The binder covered a patch of Immunity protein 50 from Hymenobacter where several strands met the surrounding loops, a surface offering hydrophobic side chains, charged groups and exposed backbone. The binder was a minibinder of 80 residues.

Target sequence, possibly one domain of the protein: MNNLPDFIAIYGDLHDALVEQVRTMYAPEGLTLQVTVQCMKQIDEGEWVFLDMTFEHVQEFRLPLDTRTQVIFELTAVVWGDKFVFDFLPRYIPPQGIDEHRESYFYLVCSAFDVRERSMTSI

Starting binder: MSTYLVVFAARSREDAEELGREVLGPGAKPVAVTEDPYGYVYAYYLVEASEEEAKAIWERILSLLKRRGRGSSIWLEKIQ

All structures and outcomes here were computed, and none was tested by experiment. Each variant was made from the baseline, the best design up to that point, and was compared with it. Substitutions always refer to the binder.

Trp75Leu changed a residue on the fourth strand that lay against target Leu18, Arg68 and Thr69. The variant was superior by the score and became the baseline. Leucine kept target Leu18 and Thr69 and exchanged Arg68 for Glu20, while binder Arg70 gained a hydrogen bond to the target's His15 backbone. The site apparently had no need of a large ring.

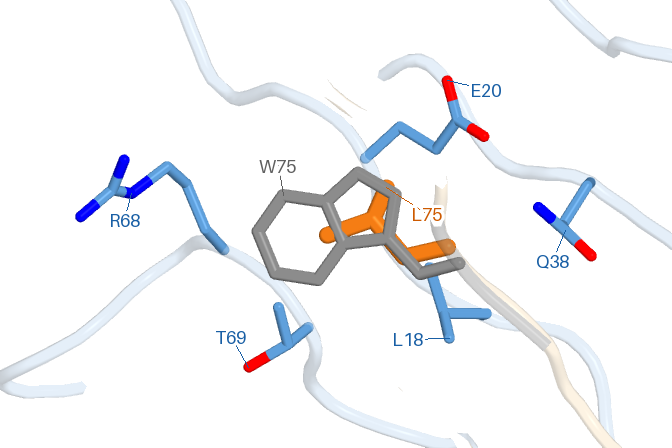
Trp75Leu near target Leu18, Glu20, Arg68 and Thr69, with the old side chain gray, the new one orange and target residues blue. These views use one predicted model apiece and draw its polar contacts as dashes; a bond that most other predictions lack is treated as absent in the text.

Trp58Lys replaced a tryptophan on the second helix that touched target Phe50, Met120 and Ile123 and hydrogen bonded to the Met120 backbone. By the score, it was inferior. Lysine only grazed target Ser122, probably because a thin, charged chain could not cover this hydrophobic patch.

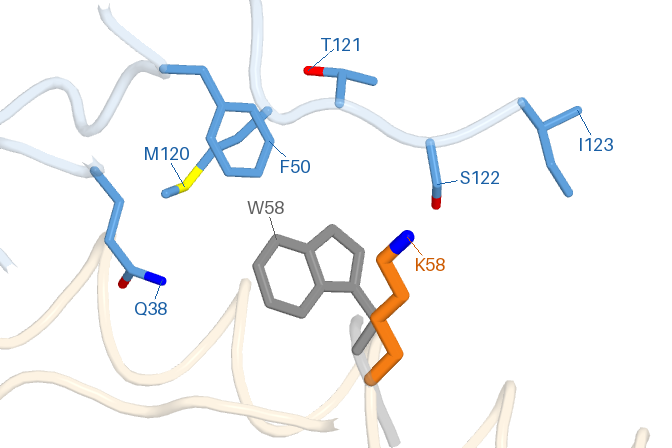
Trp58Lys with target Phe50, Met120, Ser122 and Ile123.

Tyr42Phe removed the hydroxyl from a third-strand tyrosine that rested on target Val71 and hydrogen bonded to its backbone. This variant scored as inferior. The ring still met target Val71 and added Thr69, but the hydrogen bond was gone, suggesting that the hydroxyl mattered.

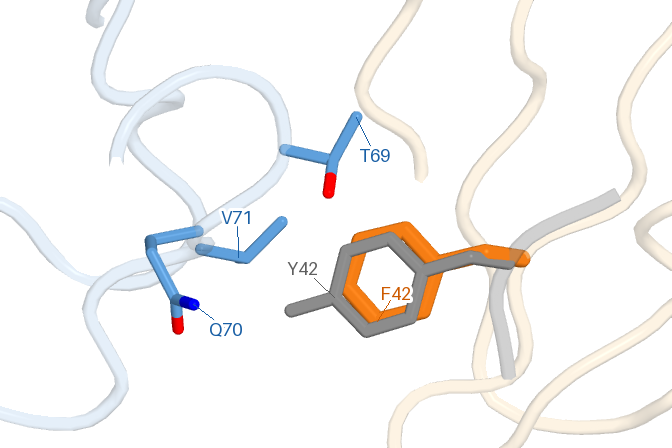
Tyr42Phe beside target Thr69 and Val71.

Tyr38Ile/Trp58Gln altered two aromatics. Loop residue Tyr38 had nestled among target Phe73, Leu89, Ile93 and Tyr105, bonding to the backbone of Leu89 and Pro90, while Trp58 covered the target's Met120 patch. The pair was far inferior by the score, and no reliable binding arrangement emerged. Losing two broad anchors was the likely cause, though their shares could not be separated.

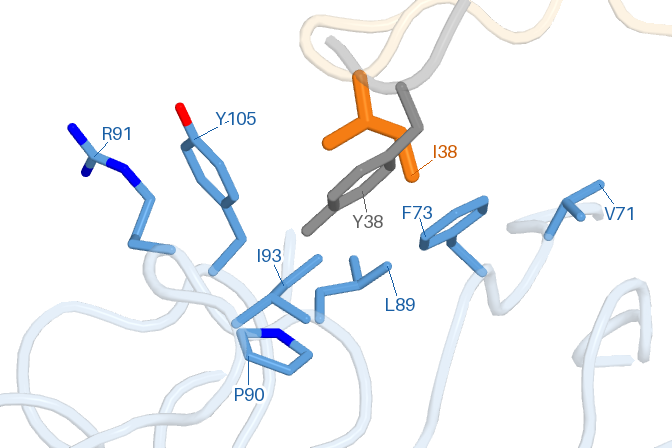
Tyr38Ile among target Phe73, Leu89, Pro90, Ile93 and Tyr105.

Leu65Ala shortened a second-helix residue that leaned on target Trp48 and made a backbone hydrogen bond to it. The score placed it as inferior. Alanine scarcely reached that tryptophan and was presumably too short. New hydrogen bonds from binder Asp36 and Tyr42 to target Gln70 did not compensate.

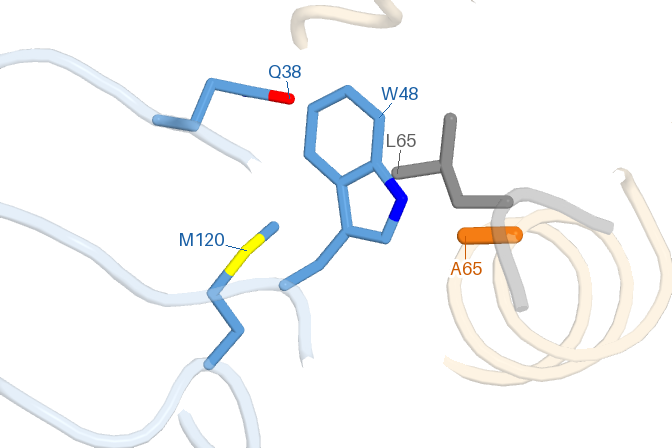
Leu65Ala facing target Gln38, Trp48 and Met120.

Tyr40Arg/Leu75Asn changed two strand positions. Tyr40 had hydrogen bonded to target Asp16 and the Ile72 backbone while covering Val71, Ile72 and Phe73; Leu75 had touched target Leu18, Glu20 and Thr69. The result was far inferior by the score, with no dependable pose. Both substitutions put polar groups against partly hydrophobic surface, and either could have been responsible.

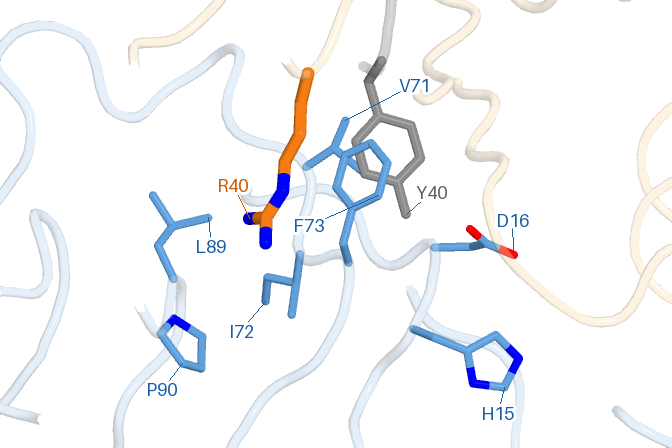
Tyr40Arg with target Asp16, Val71, Ile72 and Phe73.

Leu65Lys put a long, charged side chain in place of the leucine lying on target Trp48. It proved far superior by the score and became the baseline. Lysine packed against target Trp48 and Met120 and hydrogen bonded to Gln38, and binder Gly69 gained a backbone bond to target Trp48. Its carbon chain probably preserved the packing while its amine reached a polar partner.

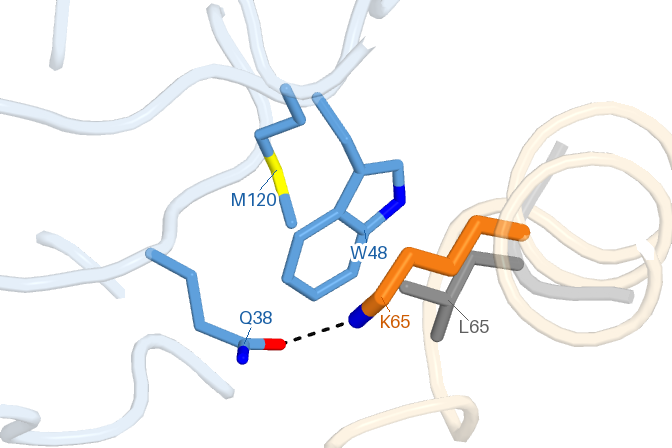
Leu65Lys beside target Gln38, Trp48 and Met120.

Ser72Lys enlarged a loop serine that only brushed target Gln38 and Trp48. By the score, the variant was far inferior. Lysine made little contact, binder Gly69 lost its bond to target Trp48, and binder Arg70 no longer lay on target His15. The serine may have mattered mainly for the shape of its loop.

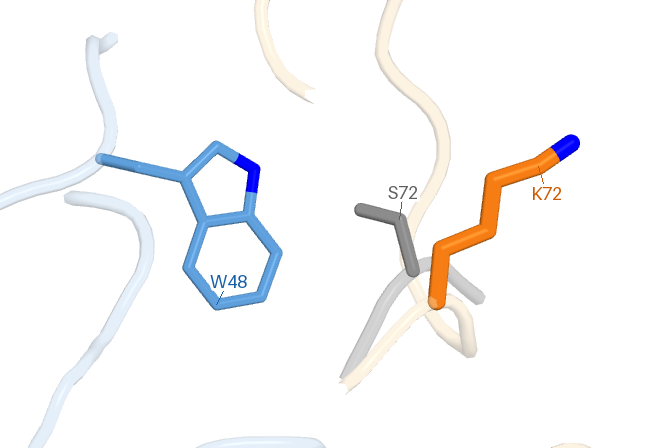
Ser72Lys near target Trp48.

Tyr40Trp/Gly71Val added bulk at the tyrosine bonded to target Asp16 and Ile72, and at a loop glycine whose backbone also bonded to target Asp16. It scored as far inferior. Tryptophan touched target Asp16 and Val71 without hydrogen bonding, valine lost the glycine's bond, and binder Arg70 left target His15 and Met40. Valine may have strained the loop, but neither substitution was tested alone.

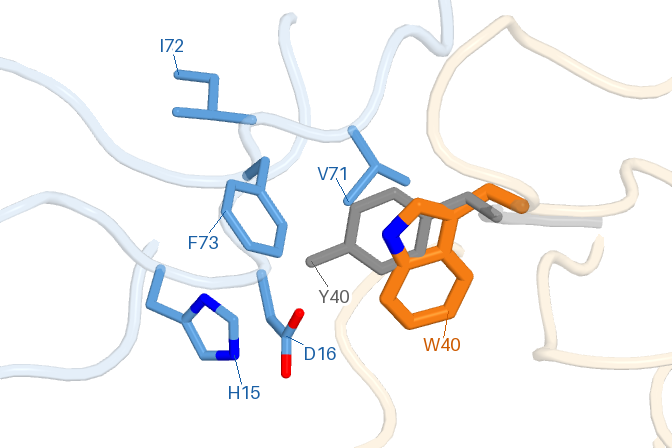
Tyr40Trp with target Asp16, Val71, Ile72 and Phe73.

Tyr38Arg replaced the ring held among target Phe73, Leu89, Pro90, Ile93 and Tyr105. The score rated this far inferior. Arginine gave up all of those contacts, along with the tyrosine's backbone partners, and bonded instead to the target's Val71 backbone. A flexible, charged group seemed a poor match for this hydrophobic pocket.

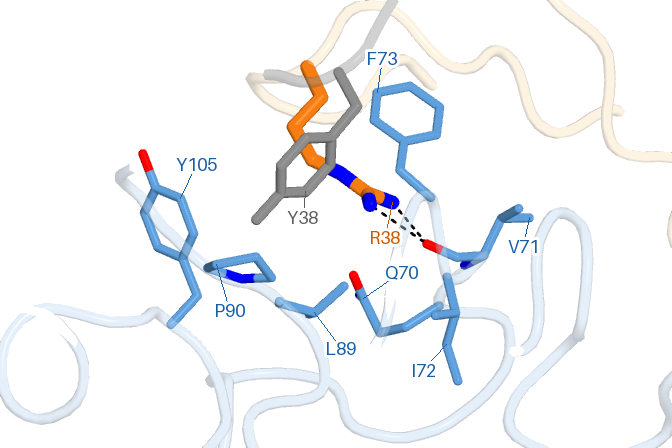
Tyr38Arg among target Val71, Phe73, Leu89, Pro90 and Tyr105.

Ser72Leu placed a hydrophobic residue at the serine that skimmed target Gln38 and Trp48. This was far inferior by the score. Leucine hardly touched target Asp16 and Trp48, and binder Gly69 and Arg70 lost the same contacts as with lysine. The shared pattern pointed to size or loop geometry more than charge.

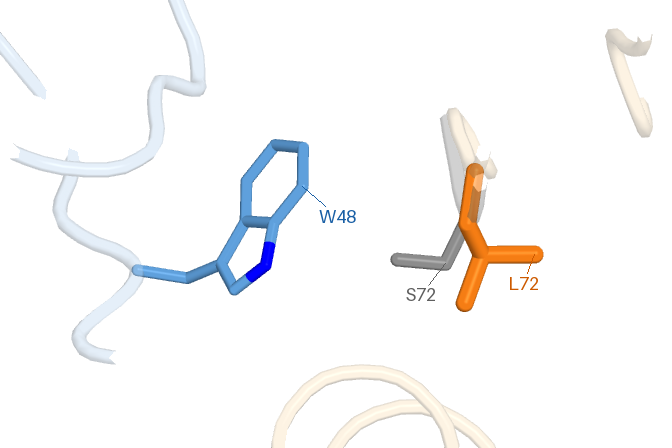
Ser72Leu near target Trp48.

Ser73Lys changed the next loop residue, which touched target Val71 and hydrogen bonded to the Asp16 backbone. The variant came out inferior by the score. Lysine formed a salt bridge with target Asp16 and reached Leu18, but the serine's bond disappeared, as did those from binder Gly71 to target Asp16 and binder Tyr40 to target Ile72. The salt bridge apparently cost more than it returned.

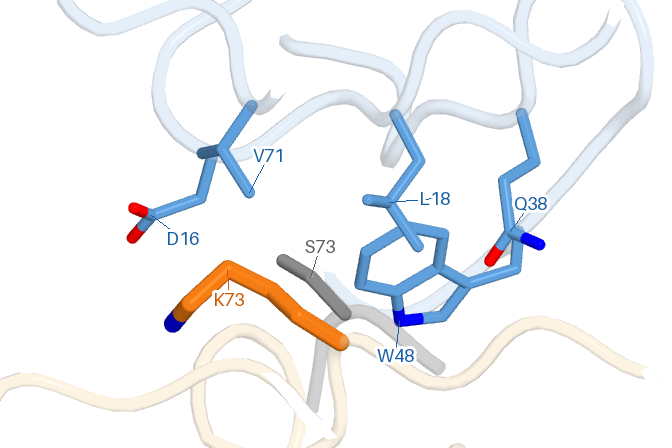
Ser73Lys with target Asp16, Leu18 and Val71.

Tyr40Met/Lys55Glu replaced the tyrosine linking target Asp16 to Val71, Ile72 and Phe73, and a second-helix lysine with no lasting target contact. By the score, the pair was inferior. Methionine kept only target Val71, and glutamate just brushed target Ile123. The tyrosine's lost contacts offered the simpler explanation, although the charge reversal could have contributed.

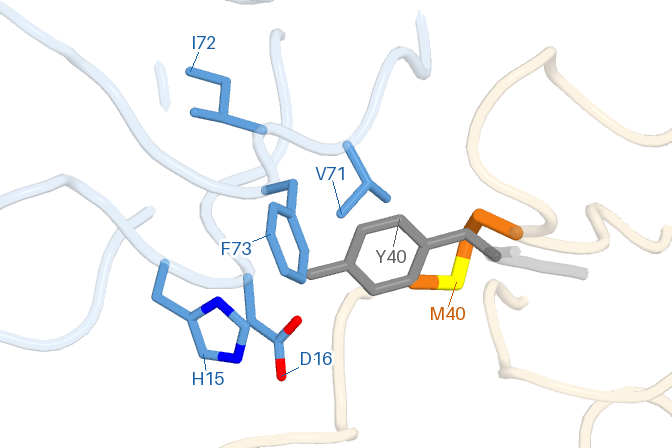
Tyr40Met beside target Asp16, Val71, Ile72 and Phe73.

Leu75Arg introduced a charge where leucine rested on target Leu18 and Thr69. It was about level by the score, so leucine stayed. Arginine kept both contacts and added a salt bridge to target Glu20 and a hydrogen bond to Thr69. Those gains may have been offset by the cost of ordering and desolvating a long side chain.

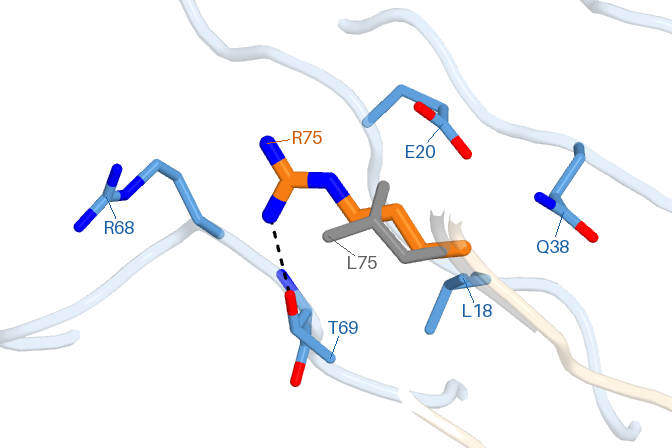
Leu75Arg with target Leu18, Glu20 and Thr69.

Trp58Leu put a smaller hydrophobic residue in place of the ring on target Phe50, Met120 and Ile123. The outcome was inferior by the score. Leucine touched target Ser122 and Ile123 but lost Phe50 and Met120, including the backbone bond. Hydrophobicity alone seemed insufficient without tryptophan's breadth and ring NH.

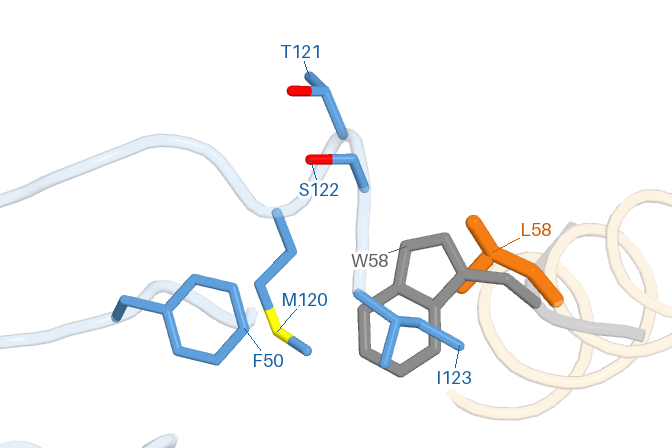
Trp58Leu facing target Phe50, Met120, Ser122 and Ile123.

Asp36Glu lengthened a second-strand residue that had only fleeting contact with target Val71. It scored as inferior. Glutamate found no steady partner, and binder Pro37 and Tyr38 both lost target Tyr105. The effect was possibly indirect, through a shift in the adjoining loop.

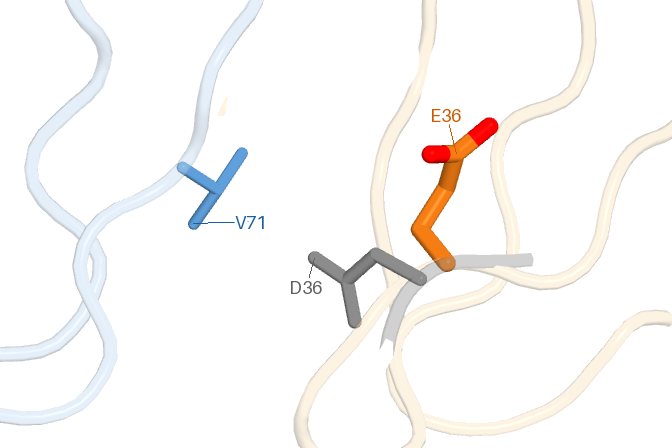
Asp36Glu near target Val71.

Leu76Gln/Glu77Ile changed neighbours on the fourth strand. Leu76 had no persistent target contact, while Glu77 formed a salt bridge with target Arg68. The score found the pair far inferior, and the complex could not be modelled with confidence. Isoleucine could not keep the salt bridge, and glutamine may have disturbed the binder's own fold, but the cause remained unresolved.

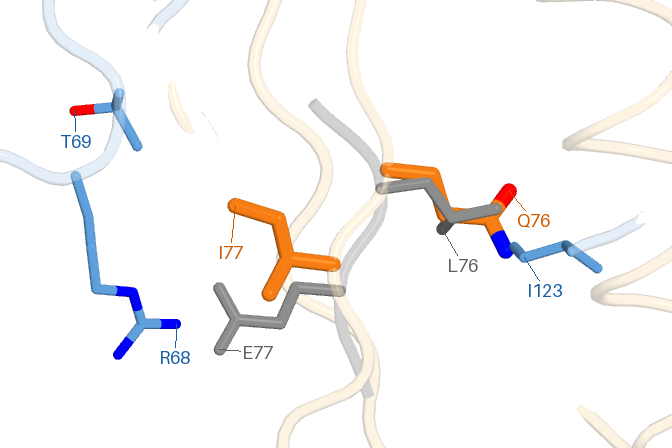
Leu76Gln/Glu77Ile laid onto the earlier design's pose, with target Arg68, Thr69 and Ile123.

Lys65Met swapped in an uncharged chain of similar length for the lysine that bonded to target Gln38 and lay on Trp48 and Met120. This was far inferior by the score. Methionine held only target Trp48, and the bond from binder Gly69 to that residue vanished. Together with the leucine and alanine results, this suggested that the polar tip was what set lysine apart.

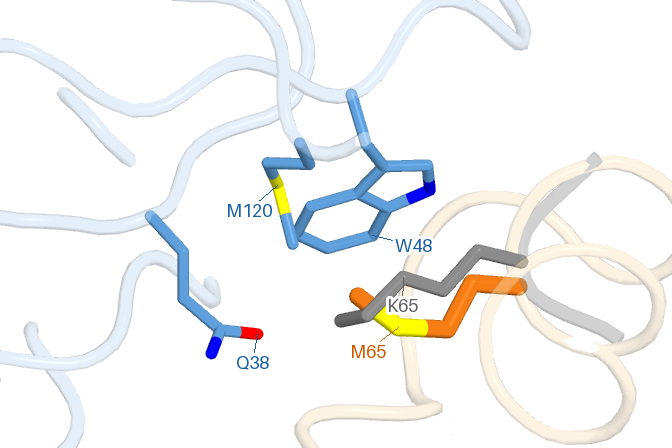
Lys65Met with target Gln38, Trp48 and Met120.

Ser72Thr/Glu77Arg added a methyl group to the serine near target Gln38 and Trp48 and reversed the charge of the glutamate paired with target Arg68. The variant was superior by the score and became the baseline. Threonine made the same light contacts as serine. Arginine hydrogen bonded to the target's Glu20 backbone but sat near the like charge of Arg68. The contacts did not clearly explain the gain, and neither substitution could be credited alone.

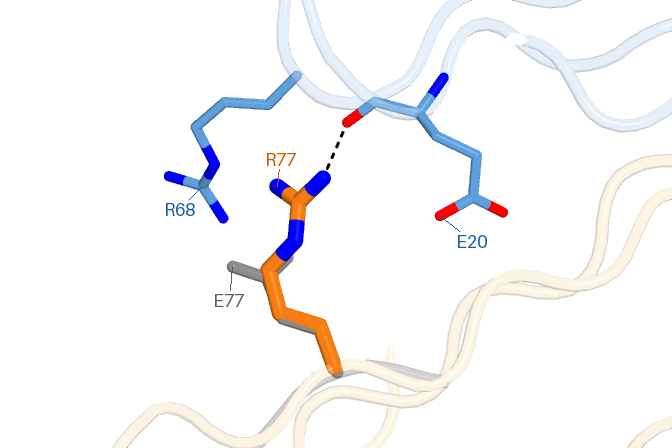
Glu77Arg beside target Glu20 and Arg68.

The best design overall carried Leu65Lys, Ser72Thr, Trp75Leu and Glu77Arg. It was far superior to the start by the score, and its interface was predicted with confidence.

Final binder: MSTYLVVFAARSREDAEELGREVLGPGAKPVAVTEDPYGYVYAYYLVEASEEEAKAIWERILSLKKRRGRGTSILLRKIQ

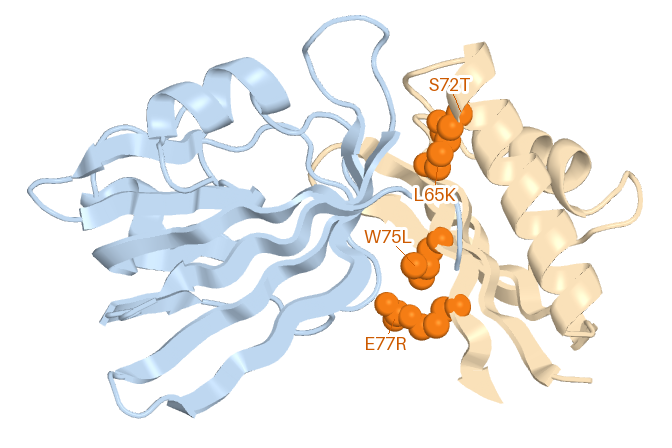
The whole final complex, with the target pale blue, the binder pale orange and side chains that differ from the start as orange spheres.

The predictions favored a binder anchored by aromatics that both packed and hydrogen bonded: Tyr38 in the pocket around target Leu89 and Pro90, Tyr42 on target Val71, and Trp58 over target Phe50, Met120 and Ile123. Tyr40, bridging target Asp16 and Phe73, probably belonged with them, though it was only changed in pairs. Position 65 did best with lysine, long enough to cross target Trp48 and polar enough to bond to Gln38. Position 75, on target Leu18, accepted leucine or arginine. The loop from 69 to 73 did best with Gly71, Ser73 and a small hydroxyl residue at 72, and the salt bridge from position 77 to target Arg68 appeared dispensable when arginine came in with Thr72.

The predictions argued against replacing the aromatic anchors, removing the amine at 65, lengthening Asp36, putting long side chains at 72 or 73, and giving up backbone hydrogen bonds for a new salt bridge.